# Substitutions in an antibody against a bacterial DUF1272 protein

The surface covered by this antibody Fv consisted mostly of loops and short strands, with a little helix, and mixed aromatic, sulfur-containing and charged side chains. It belonged to a bacterial DUF1272 domain-containing protein. All structures and binding effects described here were computed, and none was measured.

Target sequence: MKVLLRSKITCSECGHQKEEEMPTNACQFFYYCESCGMLLRPKAGDCCVFCSYGSVPCPPVQQGSCAC

Starting antibody: VH: QVQLVQSGAEVKKPGSSVKVSCKASGGDFKKGTFGWVRQAPGQGLEWVGSVILISGRTNYARKFQGRVTITADKSSNIAYMELTSLRFEDTAVYYCARNELWEVIVGGRLVARVKGVWGQGTTVTVSS VL: QSALTQPPSASGSPGQSVTISCTGTYNDDGGYTYYSWYQQHAGKVPKLMIFEDTYRPSGVPDRFSGSKSGNTASLTVSGLQAEDEADYYCSSYYSSFRDEVFGGGTKLTVL

Predicted starting complex, target first:
């Protein structure tokens, strides 16, 4: 089973999209939108910004090792 | 290690302008914000405004709208705050501050590192 | 813009706990506000103690804790030490730091 390391994150404020390389051993909690400057945080129940706003969840969640 | 060094103290007359600089060393100048906060003698902290580094977009407190301009020069890693039409009540120490966030998981829990780094302050005195 | 109210002073004896409150005007536009706490010793630059309501930056002792209930944020300093004597400011901001405000500050005295 291959862990995906890149995720396209979509800003909830302005809709700007960017493909990001995710941390392999971390659930990233904060993300600055490079377009509008919105500081994204996970939605309730999600452990990382990529789980909330990304095309692919963070690597720990893909591996079932991150408890949200 | 991020360090912020501000320009030296200024003495200005009412109606003039001041431009304070804040040079960052270390860190990633692409992301996060530069903020400006002032403190009048014996008073509390007051937010002036900020600039988003990657886009150059600014936000100003309403009381400073029209009198303040905040900029950042990415090539030199210097942020600036210019305040015009100076009044006696603008006498204060002006601080720059940088927010840069780092995230680390420890045992499945988020451990955020916030580099709340402040410059040493620049004293601006508005005097006749 | 929100107004933030702090008590002007607080005090406690060494080893005790002190809680400083910060009450803001509620924002009805559906926005979510976040609180930070700053410590400022006399003649020094402010130091960030708490951000995002409850999180401590690296290097801040765990005897400093933050909480929020409704439109009131609280900073609790447990195991009070003489070095904790300082001014404490809360601030509130929206998710992007675009609209920030500070409380008037609380002078904490260690008896």
């Amino acid at each position: 089973m291959k862990v995906l390391l890149r995720s396209k994150i979509t800003c909830s404020e302005c809709g700007h999209q960017k493909e990001e390389e995710m941390p392999t051993n971390a659930c990233q909690f904060f993300y600055y939108c490079e377009s509008c400057g919105m500081l994204l945080r996970p939605k309730a129940g999600d452990c990382c910004v990529f789980c909330s706003y990304g095309s692919v969840p963070c690597p720990p969640v893909q591996q079932g090792s991150c408890a949200c | 290690q991020v360090q912020l060094v501000q320009s030296g103290a200024e003495v200005k007359k009412p109606g003039s302008s001041v431009k304070v600089s804040c040079k960052a060393s270390g860190g990633d100048f692409k992301k996060g914000t530069f903020g400006w906060v002032r403190q009048a003698p014996g008073q509390g902290l007051e937010w002036v405004g900020s600039v988003i580094l990657i886009s150059g977009r600014t936000n100003y407190a309403r009381k400073f709208q029209g009198r303040v301009t905040i900029t950042a020069d990415k090539s030199s890693n210097i942020a600036y705050m210019e305040l015009t039409s100076l009044r006696f009540e603008d006498t204060a120490v002006y601080y720059c501050a940088r927010n840069e966030l780092w995230e680390v998981i420890v045992g499945g829990r988020l451990v955020a590192r916030v580099k709340g780094v402040w410059g040493q302050g620049t004293t601006v005195t508005v005097s006749s | 813009q929100s107004a933030l109210t702090q008590p002007p002073s607080a005090s406690g004896s060494p080893g005790q706990s002190v809680t400083i409150s910060c009450t803001g005007t509620y924002n009805d536009d559906g926005g979510y506000t976040y609180y930070s706490w700053y410590q400022q010793h006399a003649g020094k630059v402010p130091k960030l103690m708490i951000f995002e309501d409850t999180y401590r930056p690296s290097g801040v002792p765990d005897r400093f804790s933050g909480s929020k209930s409704g439109n009131t944020a609280s900073l609790t300093v447990s195991g009070l030490q003489a070095e904790d004597e300082a001014d404490y400011y809360c601030s509130s901001y929206y998710s992007s730091f675009r609209d920030e405000v500070f409380g008037g500050g609380t002078k904490l005295t260690v008896l």

HC and LC denote the antibody's heavy and light chains, each numbered sequentially. Every variant was made from, and compared with, the incumbent, the best design so far.

## Leucine in place of HC Ile52, Ile54 and Ile105; aspartate in place of HC Glu103

These four conservative substitutions were expected to make little difference. Neither the start nor the variant could be placed reliably on the target, and the start remained the incumbent.

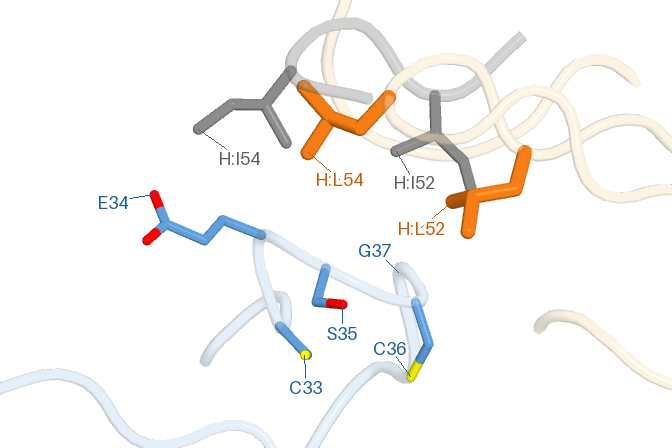
Leucine in place of HC Ile52 and Ile54 near target Cys33 to Gly37, with old side chains gray, new ones orange and target residues blue. Here and below, any dashes link polar atoms that lie close in one sampled model; a bond that most other predictions lack is treated as absent in the text.

## Histidine in place of LC Ser95

Histidine was expected neither to help nor to hurt. The binding position stayed uncertain, and serine was kept.

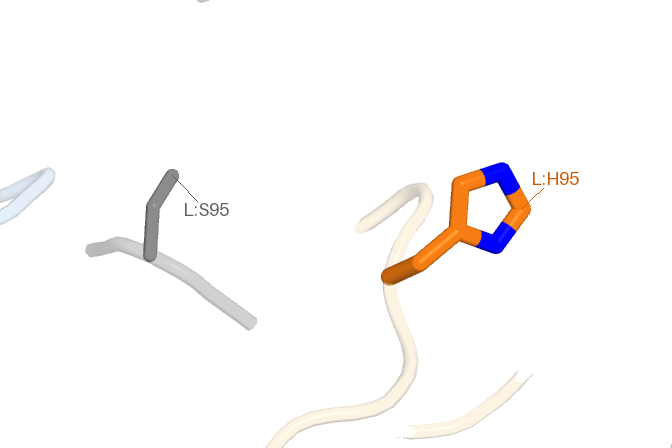
Histidine in place of LC Ser95, with the old binder overlaid on the new pose and no target residue close enough to draw.

## Serine in place of HC Arg113

No appreciable change was expected from removing this positive charge. The serine made no consistent contact with the target and was not adopted.

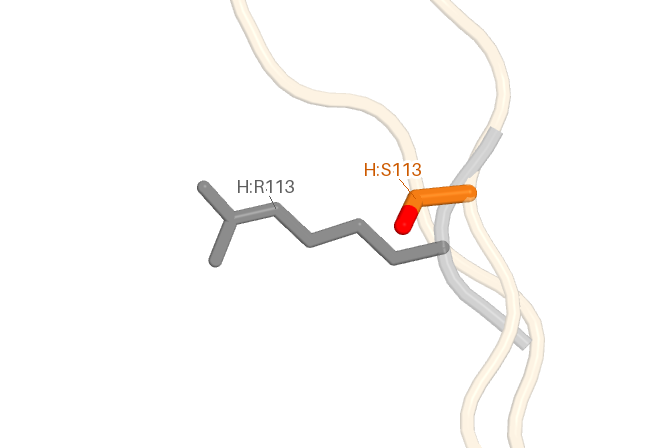
Serine in place of HC Arg113, with the old binder overlaid on the new pose and no target residue within drawing range.

## Alanine in place of HC Gly32, tyrosine in place of HC Leu101, phenylalanine in place of HC Leu110, leucine in place of LC Phe97

This combination was expected to hurt and was dropped. Without a dependable pose, contacts could not explain why.

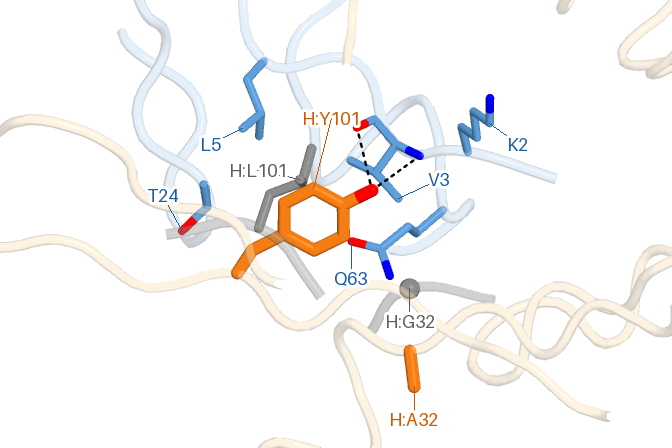
The HC Tyr101 and Ala32 substitutions near target Lys2, Val3 and Leu5, with the old binder overlaid on the new pose.

## Tyrosine in place of HC Glu103

Exchanging this acid for an aromatic ring was expected to hurt. The geometry was again too uncertain to supply a reason, and glutamate stayed.

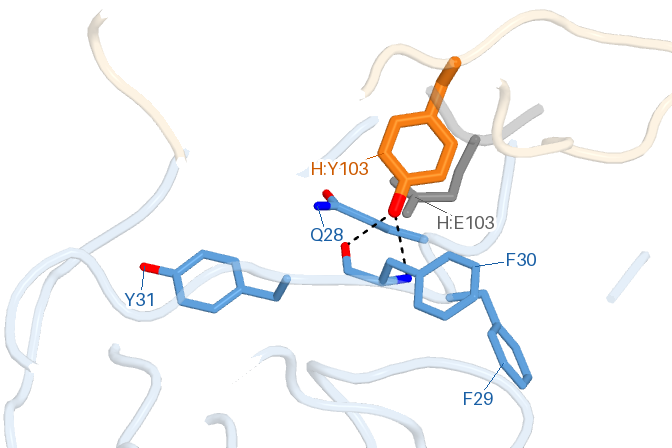
Tyrosine in place of HC Glu103 near target Gln28 to Tyr31.

## Alanine in place of LC Ser95

Alanine was expected to help, and this variant became the incumbent. A credible pose emerged, with a backbone hydrogen bond between LC Ala95 and target Arg41. Losing the hydroxyl may have let the CDR-L3 loop settle, although a backbone bond alone did not explain the preference for alanine.

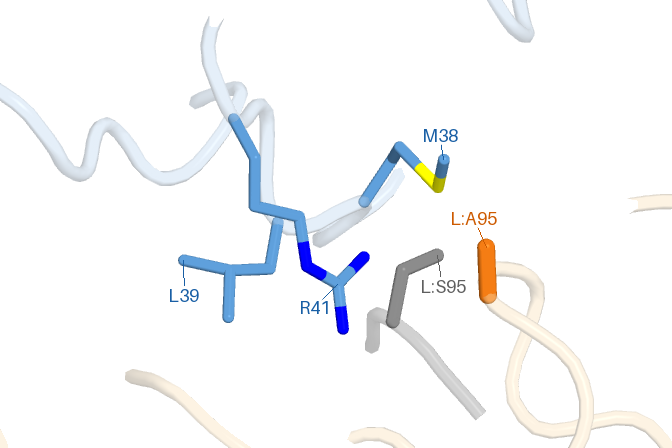
Alanine in place of LC Ser95 near target Met38, Leu39 and Arg41.

## Leucine in place of HC Ile52, serine in place of HC Leu101, phenylalanine in place of HC Leu110, valine in place of LC Phe97

Together these were expected to hurt greatly. In the incumbent, HC Ile52 had rested against target Gly37, HC Leu101 against target Tyr32 and Leu39, HC Leu110 against target Ala26 to Gln28, and LC Phe97 against target Leu39. Disturbing four hydrophobic residues at once may explain why the rejected variant lacked a reliable pose.

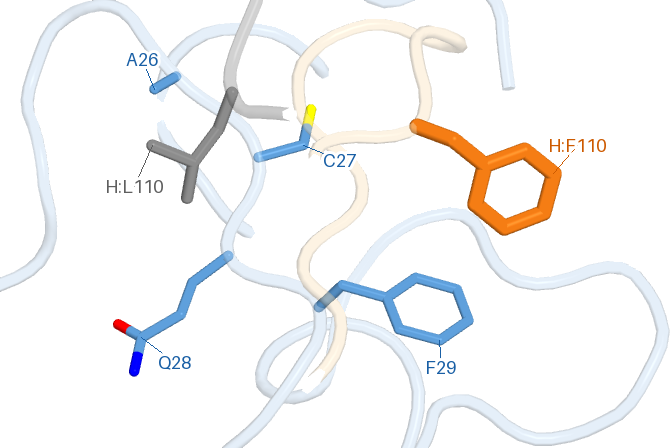
Phenylalanine in place of HC Leu110, overlaid on the earlier pose near target Ala26 to Phe29.

## Phenylalanine in place of HC Ile54, tyrosine in place of HC Leu101, proline in place of HC Ala112

The trio was expected to help greatly and was carried forward. In CDR-H2, HC Ile54 had touched target Glu34, Ser35 and Gly37, whereas phenylalanine covered target Ser35 and Cys36. In CDR-H3, HC Leu101 had met target Tyr32 and Leu39. Tyrosine lay against target Phe30 and Leu39, made a backbone hydrogen bond to target Tyr32 and hydrogen-bonded to target Arg41. Proline kept alanine's contact with target Phe30 and added Phe29.

The pose shifted. HC Ile52 reached target Met38, and HC Arg57 met target Cys36 and formed a salt bridge with target Glu13. HC Leu110 left target Cys27, and LC Phe97 left target Leu39.

Tyrosine plausibly suited a site offering both nonpolar surface and a hydrogen-bond partner. However, it had also appeared in an unfavorable combination, and no substitution could be credited alone.

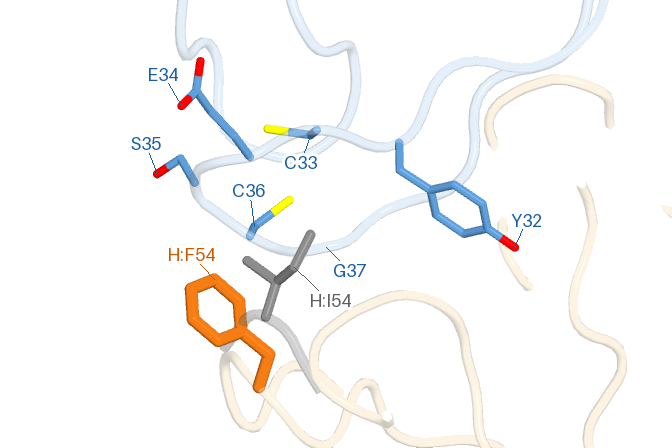
Phenylalanine in place of HC Ile54 near target Tyr32 to Gly37.

## Arginine in place of HC Lys30, phenylalanine in place of LC Tyr34, aspartate in place of LC Glu52, leucine in place of LC Ser96

Expected to hurt severely, this variant was discarded. LC Phe34 still touched target Arg41 but lost target Phe29 and the hydrogen bond to target Pro42. The shorter LC Asp52 kept the salt bridge to target Arg41 but no longer packed against it or the target's Phe29 and Phe30. HC Arg30 approached the like charge of target Lys18, and LC Leu96 lost serine's glancing contacts. The pose also moved, separating HC Phe54 from its partners.

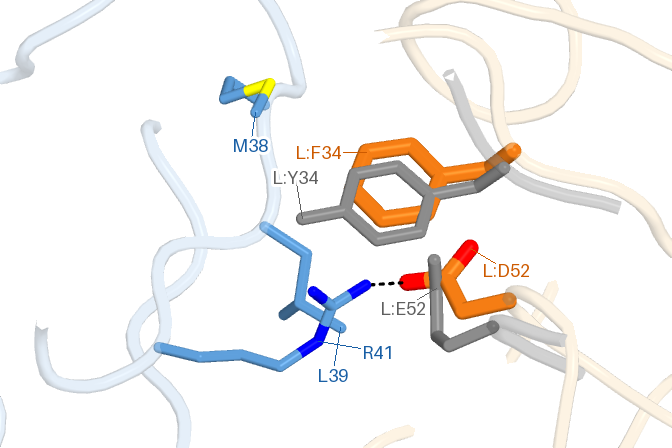
The LC Asp52 and Phe34 substitutions near target Met38, Leu39 and Arg41, with the old binder overlaid on the new pose.

## Arginine in place of HC Phe54

Arginine alone was expected to hurt greatly, so phenylalanine stayed. No trustworthy pose remained, suggesting that a flexible, charged chain could not replace the ring against target Ser35 and Cys36.

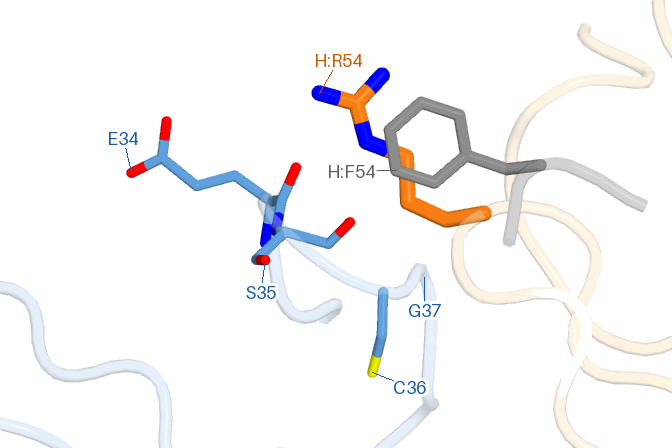
Arginine in place of HC Phe54, overlaid on the earlier pose near target Glu34 to Gly37.

## Isoleucine in place of HC Phe54, leucine in place of HC Tyr101 and Ile105, serine in place of LC Ala95

This set was expected to hurt badly and was rejected. It reversed three adopted substitutions, two of which engaged target Arg41, and the pose became uncertain. HC Ile105 had made no lasting contact, so the reversions were the likelier cause.

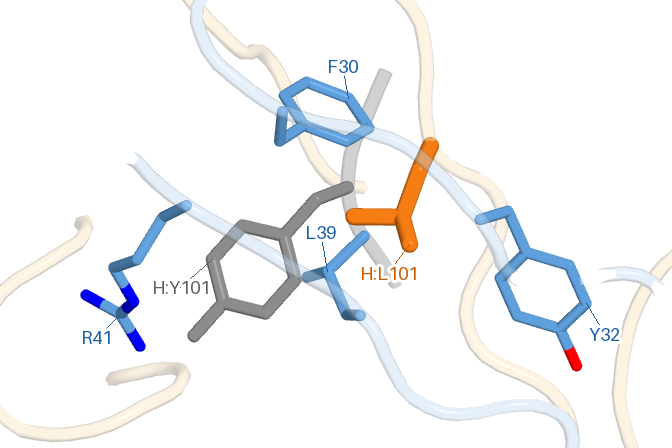
Leucine in place of HC Tyr101 near target Phe30, Tyr32, Leu39 and Arg41.

## Asparagine in place of HC Gly32, tyrosine in place of HC Arg57, leucine in place of LC Glu52, histidine in place of LC Arg98

These were expected to hurt greatly, and the incumbent stood. Both arginines had formed salt bridges with target Glu13, whereas HC Tyr57 merely lay against it and LC His98 touched target Met38. LC Leu52 kept the target's Phe29 and Phe30 but lost the bridge to its Arg41, which also lost hydrogen bonds to HC Tyr101 and LC Ala95. HC position 32 had no steady contact either way. Lost charge pairing probably contributed.

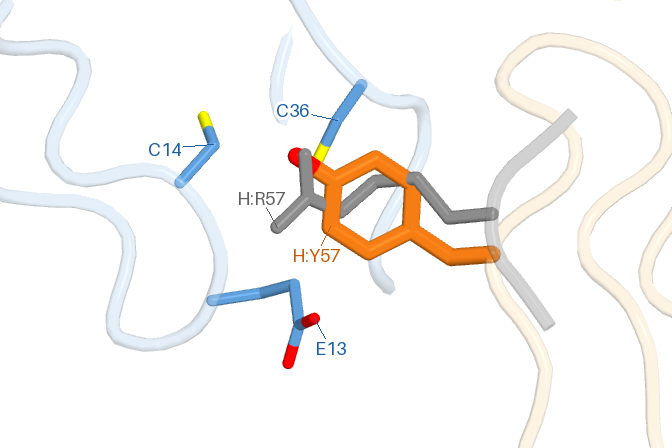
Tyrosine in place of HC Arg57 near target Glu13, Cys14 and Cys36.

## Phenylalanine in place of LC Tyr34

Removing this one CDR-L1 hydroxyl was expected to hurt severely. Tyrosine had lain against target Phe29 and Arg41 while hydrogen-bonding to the backbone of target Pro42. Phenylalanine gave no reliable pose, implying that the bond helped anchor the antibody. Tyrosine was retained.

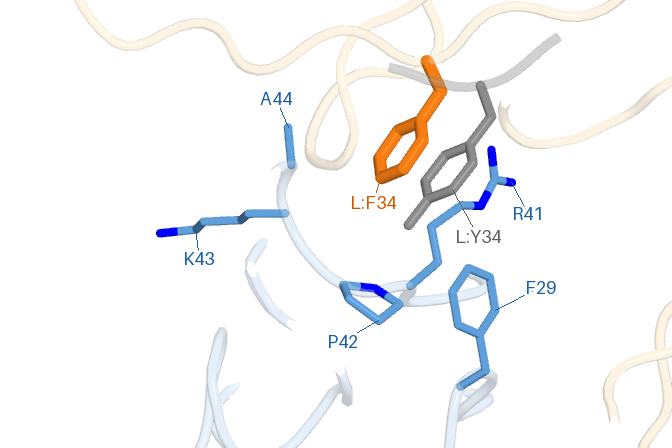
Phenylalanine in place of LC Tyr34 near target Phe29, Arg41 and Pro42.

## Glutamine in place of HC Gly32, threonine in place of HC Tyr101, valine in place of LC Tyr34, lysine in place of LC Arg98

The four were expected to hurt greatly and were set aside. The pose became doubtful, probably because short, branched side chains could not reach target Arg41 and its neighbors as the tyrosines had. Whether lysine preserved the bridge to target Glu13 was unresolved.

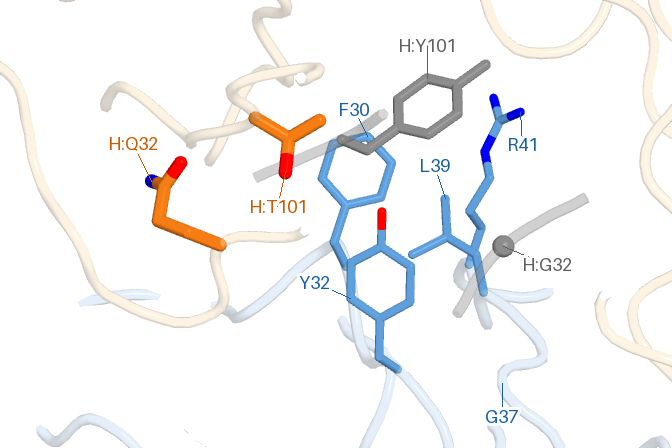
The HC Thr101 and Gln32 substitutions near target Phe30, Tyr32, Leu39 and Arg41.

## Leucine in place of HC Glu100

Leucine here was expected to hurt badly and was not kept. Glutamate had only grazed target Tyr32, so its contacts did not explain the loss of a dependable pose. It may have supported the shape of CDR-H3.

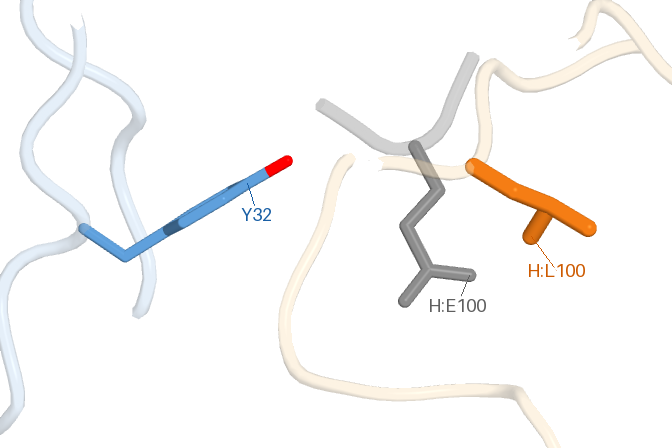
Leucine in place of HC Glu100, overlaid on the earlier pose near target Tyr32.

## Arginine in place of HC Lys31, tyrosine in place of HC Ile105, serine in place of HC Arg113, histidine in place of LC Ala95

This variant was expected to help and became the incumbent. LC His95 preserved alanine's packing and backbone hydrogen bond with target Arg41 while reaching target Lys43 and Tyr53. HC Tyr105 newly brushed target Pro23 and Ala26, and HC positions 31 and 113 kept their contacts. Target Glu13 gained packing from LC Arg98 but lost its bridge to HC Arg57, and HC Glu103 left target Gln28.

Histidine's reach may have contributed, but it and HC Ser113 had each been neutral in the starting antibody, so the gain could be assigned only to the group.

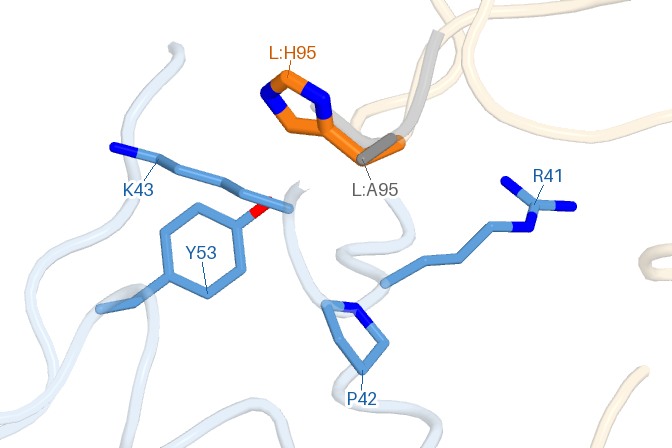
Histidine in place of LC Ala95 near target Arg41, Pro42, Lys43 and Tyr53.

## The resulting antibody and its interface

That variant was the best overall, with a confidently modelled interface and far better predicted binding than the start. It carried HC Arg31, Phe54, Tyr101, Tyr105, Pro112 and Ser113, together with LC His95.

Final antibody: VH: QVQLVQSGAEVKKPGSSVKVSCKASGGDFKRGTFGWVRQAPGQGLEWVGSVILFSGRTNYARKFQGRVTITADKSSNIAYMELTSLRFEDTAVYYCARNEYWEVYVGGRLVPSVKGVWGQGTTVTVSS VL: QSALTQPPSASGSPGQSVTISCTGTYNDDGGYTYYSWYQQHAGKVPKLMIFEDTYRPSGVPDRFSGSKSGNTASLTVSGLQAEDEADYYCSSYYHSFRDEVFGGGTKLTVL

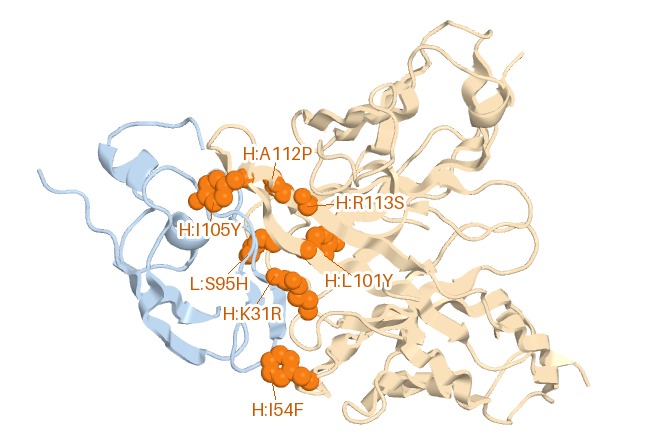
The final complex, with the target pale blue, the binder pale orange and side chains that differ from the start as orange spheres.

The predictions favored surrounding the target's Arg41, Phe29 and Phe30 with side chains that combined packing with polar bonds: tyrosine at LC 34 and HC 101, and glutamate at LC 52 and HC 103, the latter bonding to the phenylalanines' backbone. Proline at HC 112 added packing, while alanine or, in the final context, histidine at LC 95 supported a backbone bond to target Arg41. Elsewhere they favored phenylalanine at HC 54 against target Ser35 and Cys36, and arginine at LC 98 opposite target Glu13.

Single substitutions argued most directly against removing the LC Tyr34 hydroxyl, or placing arginine at HC 54, leucine at HC 100 or tyrosine at HC 103. Combined substitutions suggested, less specifically, avoiding a smaller residue at HC 101 and a shorter or uncharged one at LC 52.